Interviewer: How does a helical minibinder grip a surface that mixes charged side chains, exposed backbone and nonpolar patches? The site lies on the strands and loops of UPF0235 protein F1654_11045, from Alphaproteobacteria.

Target: MRSEGEGTLLRLRVVPNAPQDRIEGVVTASDGHARLKIRVRAAPDKGAANTAVIKLLAKALGVPKTSLSLISGQTARMKTVHAAELQLDDAKTRLLGLTGPS

Starting binder: SPEELLARLSPEDREEVRELVENLRDLRANARRGYNPKDIAAAAREVFDRIARKYRRAGMGRAEVIELGRRYLAAVDPELGRAYAEHMRRQ

Here is the predicted structure of the unmutated complex.
């Protein structure tokens, strides 16, 4: 079992069967959580899509895949991922640098 | 009855609601693993709000949807279900 220490939760909306893997947008909800729209090439098969999502997030955040856990939405487009090695502000900064409104 | 609730939805919406209910079940399973309770509650509320929208569009009354929310969210966290119903009934 992975550490459930501090870290942060990321709320995702996943679009499978996309032309390419990419993180399309980051929105900070009024409750302070980051929400991401993520496209992956993988088929909607939950195993393939879930693996692709974790891989893309790990690369984008610069963290090991093992520090990321899909904690809800195994079969759903709305997914929640725990990022054990990052606090919310750090995760937002790294993700805004990729997709930011700048 | 769960099956009677789902039968009120189109086949497409029925499948999406099944996915959203599984999402809530996952959050319930993880609620006791040391994740921030406010983060879990926020995620669960967002998932249920999408379920509620499907049922309201299908003609379910407001009071019935609020009671459904109380039950689904209480499965994640009893206080979340209670707070949800109280808040929504004041609206």
């Amino acid at each position: 079992m992975r550490s459930e220490g501090e870290g942060t939760l990321l709320r995702l909306r996943v679009v499978p069967n996309a032309p390419q893997d990419r993180i399309e947008g980051v929105v900070t909800a009024s409750d302070g959580h980051a929400r991401l729209k993520i496209r992956v090439r993988a088929a909607p098969d939950k195993g393939a899509a879930n693996t692709a999502v974790i891989k893309l997030l790990a690369k984008a955040l610069g963290v090991p895949k093992t520090s990321l856990s899909l904690i809800s939405g195994q079969t759903a487009r709305m997914k929640t991922v725990h990022a054990a090695e990052l606090q919310l502000d750090d995760a937002k900064t790294r993700l805004l640098g990729l997709t930011g409104p700048s | 009855s769960p099956e009677e609730l789902l039968a009120r939805l189109s086949p497409e919406d029925r499948e999406e609601v099944r996915e959203l209910v599984e999402n809530l079940r996952d959050l319930r399973a993880n609620a006791r693993r040391g994740y921030n309770p406010k983060d879990i509650a926020a995620a669960a509320r967002e998932v249920f709000d999408r379920i509620a929208r499907k049922y309201r569009r299908a003609g379910m009354g407001r009071a019935e949807v609020i009671e459904l929310g109380r039950r689904y969210l209480a499965a994640v966290d009893p206080e979340l279900g209670r707070a949800y119903a109280e808040h929504m009934r004041r609206q």

Designer: Every structure and outcome here is computed, not measured. Each variant is compared with the template, the best design so far.

Interviewer: What does Arg50Glu+Arg53Ser do in binder helix 3?

Designer: It outperforms the start in silico and becomes the template. Binder Arg50 sits near target Arg13, so replacing it plausibly relieves repulsion. Neither new residue makes a steady contact, and the edits' effects cannot be separated.

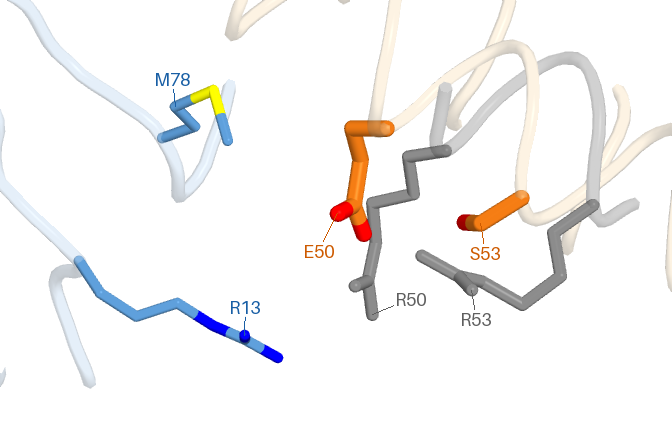
Arg50Glu+Arg53Ser, with old side chains gray, new ones orange, and target Arg13 and Met78 blue. These views use one predicted model apiece and draw its polar contacts as dashes; some don't hold up in repeat predictions, and the text doesn't count them.

Interviewer: And Glu16Arg+Ile40Ala, in helices 2 and 3?

Designer: Predicted affinity decreases sharply, with no reliable binding arrangement. Neither original residue consistently touches the target, so contacts don't explain it.

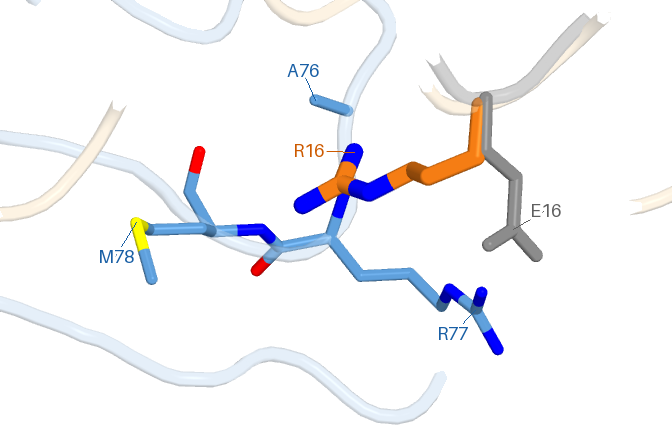
Glu16Arg on the template's pose, with target Ala76, Arg77 and Met78.

Interviewer: What about Glu19Met+Asp26Val, in helix 2?

Designer: It greatly underperforms in silico. Binder Glu19 lies against target Ala76, and binder Asp26 against target Ser72. The variant's placement is uncertain; perhaps nonpolar replacements suit this backbone-rich stretch poorly.

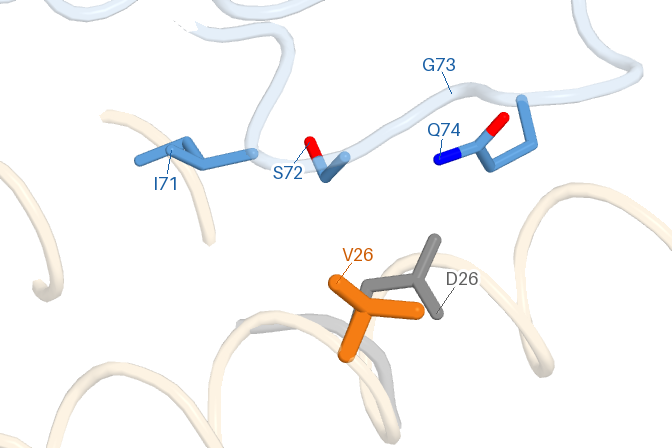
Asp26Val on the template's pose, with target Ser72, Gly73 and Gln74.

Interviewer: How does Asn23Ile+Asp39Tyr fare?

Designer: It is predicted to destabilize the complex severely, leaving no dependable pose. In helix 2, binder Asn23 hydrogen-bonds to the backbone of target Gly73 and Met78, which isoleucine's side chain cannot do. Binder Asp39, in helix 3, has no steady contact, though its replacement may also matter.

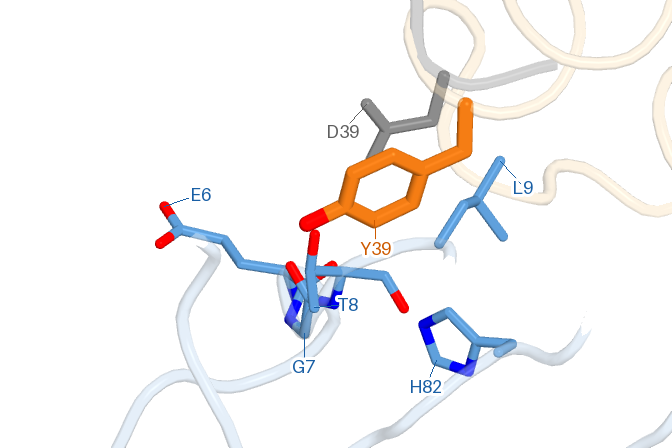
Asp39Tyr on the template's pose, with target Glu6, Leu9 and His82.

Interviewer: And Glu16Arg+Val47Met, in helices 2 and 3?

Designer: Predicted affinity decreases steeply, and the binder cannot be placed reliably. Neither position has a steady contact to lose. Glu16Arg is a repeat suspect, perhaps repelled by target arginines, but is not isolated.

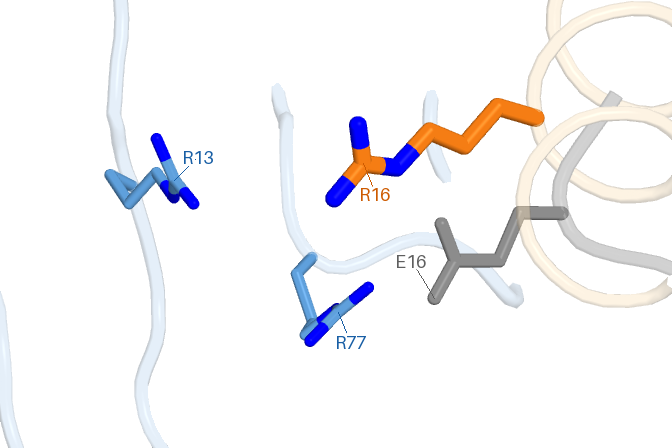
Glu16Arg on the template's pose, with target Arg13 and Arg77.

Interviewer: What comes of Gly34Ser+Ala42Glu?

Designer: Predicted affinity is essentially unchanged, so the template stays. Binder loop position 34 remains out of steady contact, and the new Glu42 in helix 3 only grazes target Arg11.

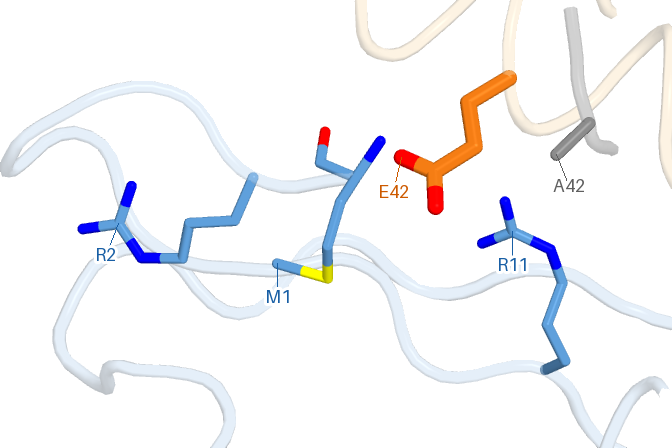
Ala42Glu with target Met1, Arg2 and Arg11.

Interviewer: What about Asn23Tyr alone?

Designer: It underperforms by a wide margin in silico, with no trustworthy pose. A bulky ring probably cannot reproduce the small amide's bonds to the target backbone.

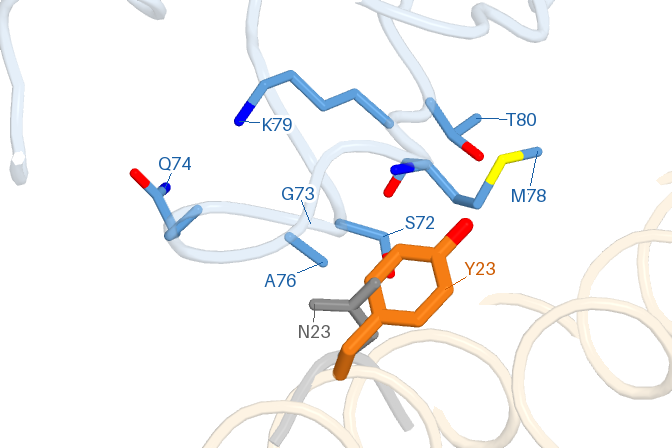
Asn23Tyr with target Ser72, Gly73 and Met78.

Interviewer: And Glu16Trp+Asn23Tyr?

Designer: This pair is predicted to destabilize the complex greatly, again leaving the pose uncertain. Losing binder Asn23 could suffice, so it says little about the tryptophan.

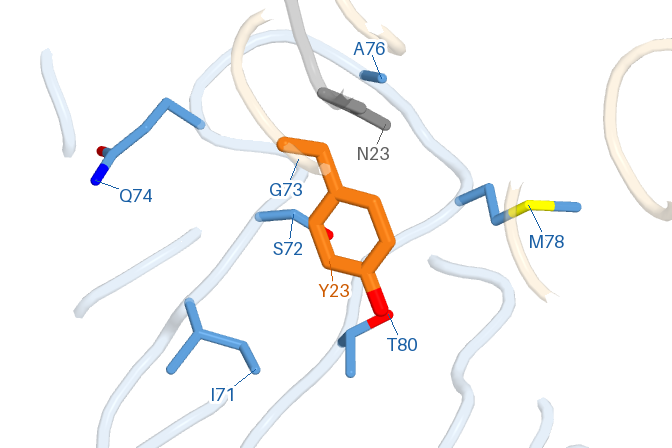
Asn23Tyr on the template's pose, with target Ser72, Gly73 and Met78.

Interviewer: What does Ala44Met do in helix 3?

Designer: Predicted affinity increases greatly, and the edit joins the template. Neither side chain steadily touches the target, so methionine may act through the binder's own packing. Binder Glu12 gains a salt bridge to target Arg77, while binder Asn23 and Asp49 gain hydrogen bonds to target Ser72 and His33, respectively. The bond from Asn23 to target Gly73 is lost.

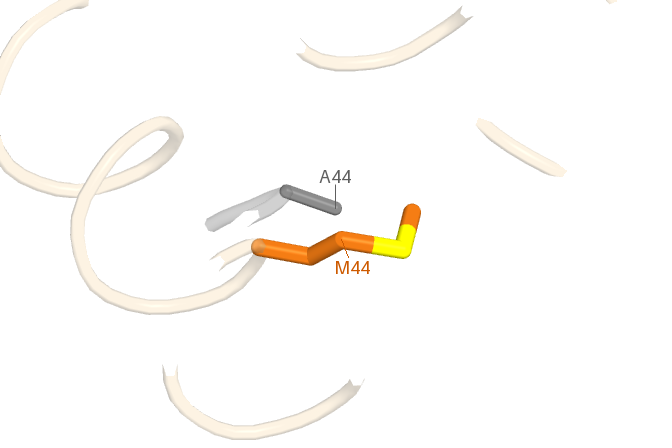
Ala44Met, with no target residue close enough to draw.

Interviewer: How about Glu19Ala+Glu46Tyr?

Designer: It underperforms heavily in silico and has no reliable placement. Binder Glu19 now forms a salt bridge with target Arg77, and binder Glu46, in helix 3, with target Arg11. Removing both carboxylates is the likely cost.

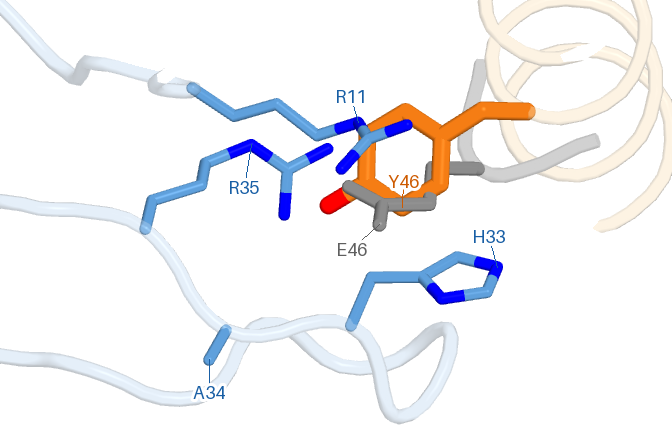
Glu46Tyr with target Arg11, His33 and Arg35.

Interviewer: And Glu19Phe?

Designer: Predicted affinity decreases sharply. The pose shifts, and the ring rests against target Thr75 and Ala76. That apparently cannot replace glutamate's salt bridge and backbone hydrogen bond with target Arg77.

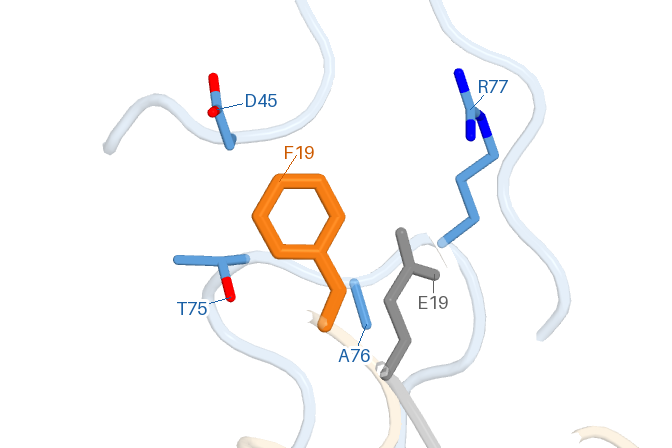
Glu19Phe with target Thr75, Ala76 and Arg77.

Interviewer: What happens with Ala43Tyr+Glu46Asp, in helix 3?

Designer: It is predicted to destabilize the complex strongly, with no clear pose. Both original residues lie against target Arg11. Tyrosine may crowd it, or the shorter aspartate may miss the salt bridge.

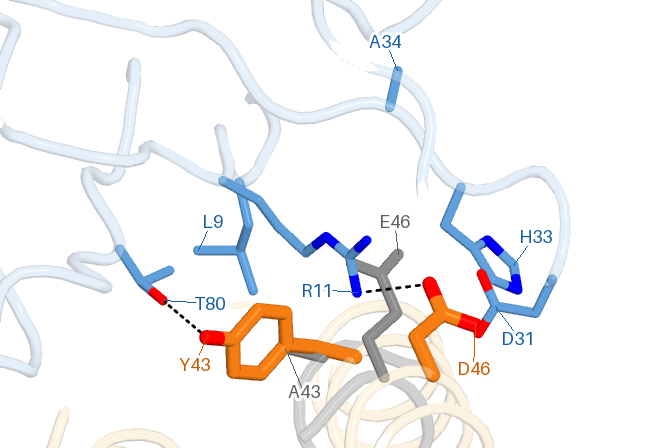
Ala43Tyr+Glu46Asp with target Leu9, Arg11 and His33.

Interviewer: And Glu16Trp by itself?

Designer: In silico it greatly underperforms. In this template, binder Glu16 pairs with target Arg13 and Arg77. Tryptophan brings bulk without charge, which may explain why no convincing pose emerges.

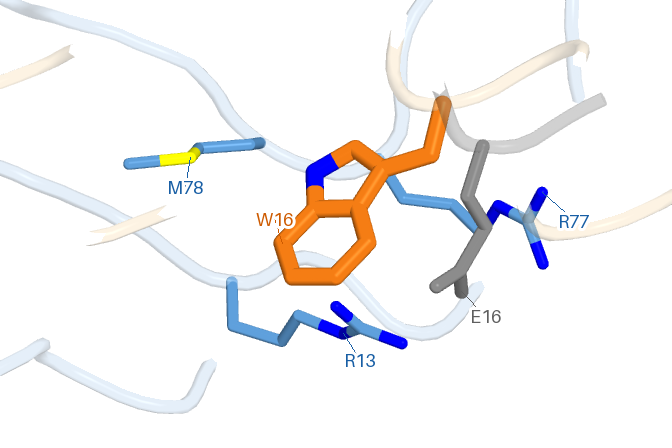
Glu16Trp on the template's pose, with target Arg13, Arg77 and Met78.

Interviewer: What about Asn23Thr?

Designer: Predicted affinity decreases steeply, and placement becomes unreliable. Threonine is polar, but shorter and branched, so it probably cannot bridge target Ser72 and the Met78 backbone as asparagine does.

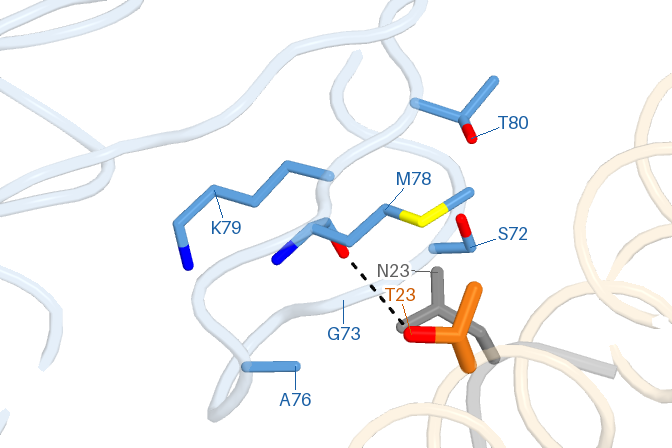
Asn23Thr with target Ser72, Gly73 and Met78.

Interviewer: How does Asp39Val+Asp49His fare, in helix 3?

Designer: It is predicted to stabilize the complex greatly, and both edits enter the template. The pose shifts: binder Asp39 touches target Leu9, whereas Val39 meets target Glu6 and His82. Binder His49 only brushes target His33, giving up aspartate's hydrogen bond. Binder Glu16 and Glu19 also gain contact with target Met78. Shedding negative charge near target Glu6 may help, but neither edit earns sole credit.

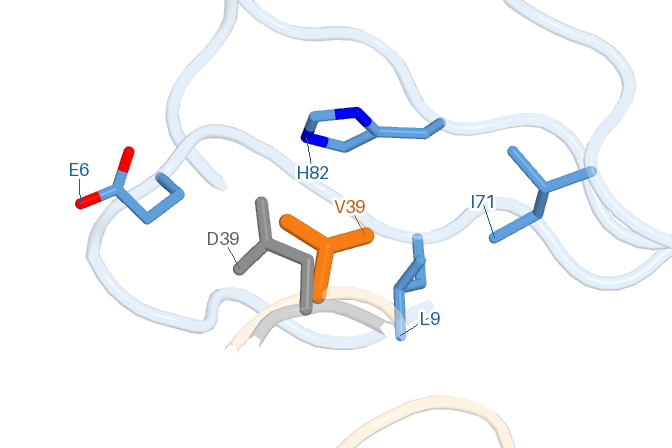
Asp39Val, with the old binder on the new pose, beside target Glu6, Leu9 and His82.

Interviewer: And Tyr35Phe+Val39Ile?

Designer: It underperforms in silico. In the binder's loop, Phe35 keeps tyrosine's packing but lacks the hydroxyl for hydrogen bonds to target Ser69 and His82. Binder Ile39 retains target His82 but loses Glu6, and binder Glu46 loses its salt bridge to target Arg11. Either edit could be responsible.

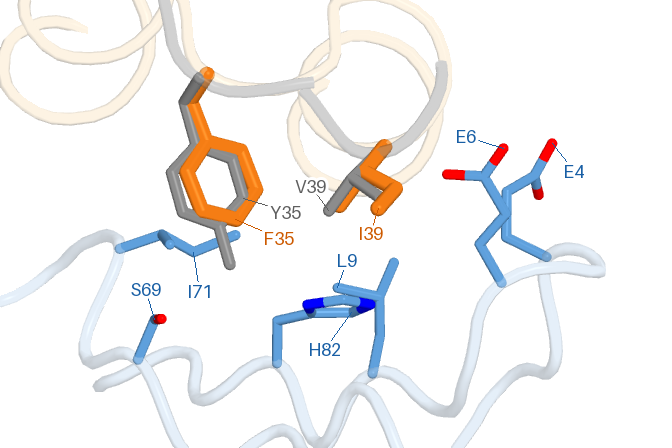
Tyr35Phe+Val39Ile with target Glu6, Ser69, Ile71 and His82.

Interviewer: What about Asn23Phe+Tyr35Phe?

Designer: Predicted affinity decreases greatly, with no dependable pose. Both edits remove hydrogen-bonding groups, and the result fits the other replacements of binder Asn23.

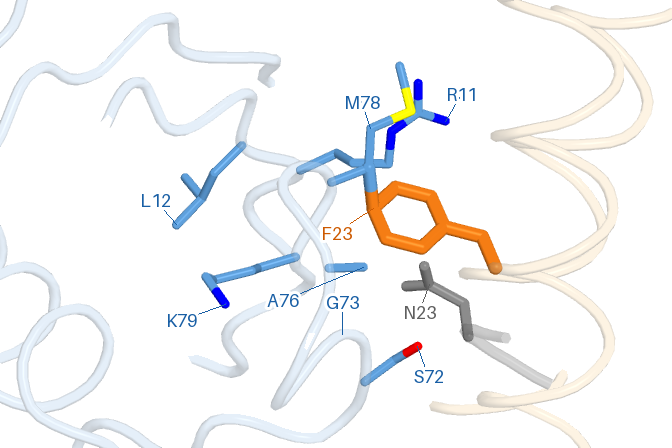
Asn23Phe with target Ser72, Gly73 and Met78.

Interviewer: Which design ranks highest overall?

Designer: The one carrying Asp39Val+Ala44Met+Asp49His+Arg50Glu+Arg53Ser. It far outperforms the start in silico, and its interface is confidently predicted.

Its sequence: SPEELLARLSPEDREEVRELVENLRDLRANARRGYNPKVIAAAMREVFHEIASKYRRAGMGRAEVIELGRRYLAAVDPELGRAYAEHMRRQ

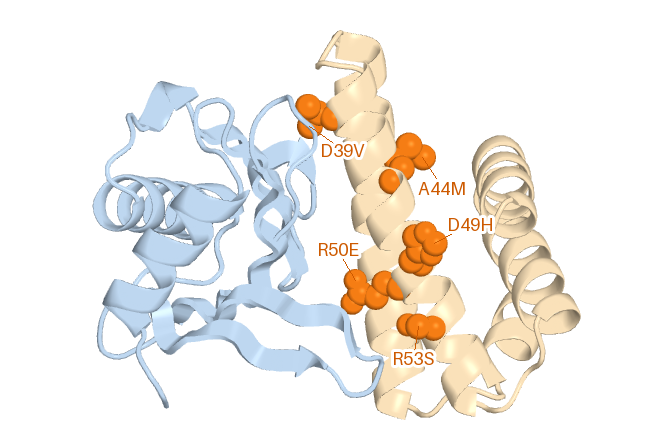
The whole complex, target pale blue and binder pale orange, with side chains that differ from the start as orange spheres.

Interviewer: So what does this target want from a binder?

Designer: The predictions favor precise polar contacts from helix 2. Binder Asn23 bonds to target Ser72 and the Met78 backbone, binder Glu19 pairs with target Arg77, and binder Asp26 bonds to the backbone of target Gly73 and Gln74. Glutamate is also preferred at binder position 16. In the loop, binder Tyr35 offers both a ring and a hydroxyl.

Along helix 3, the favored design sets binder Glu46 and Glu50 against target Arg11 and neighboring arginines, binder Ser53 against target Asp31, and compact, nonpolar Val39 against target His82. These binder residues are only varied in pairs, so their individual worth is less certain. Binder Met44 appears to help indirectly.

The predictions disfavor replacing binder Asn23, even with polar threonine, or putting aromatic rings at binder positions 16 and 19. More tentatively, they disfavor bulk at binder position 43 and positive charge facing the target's arginines.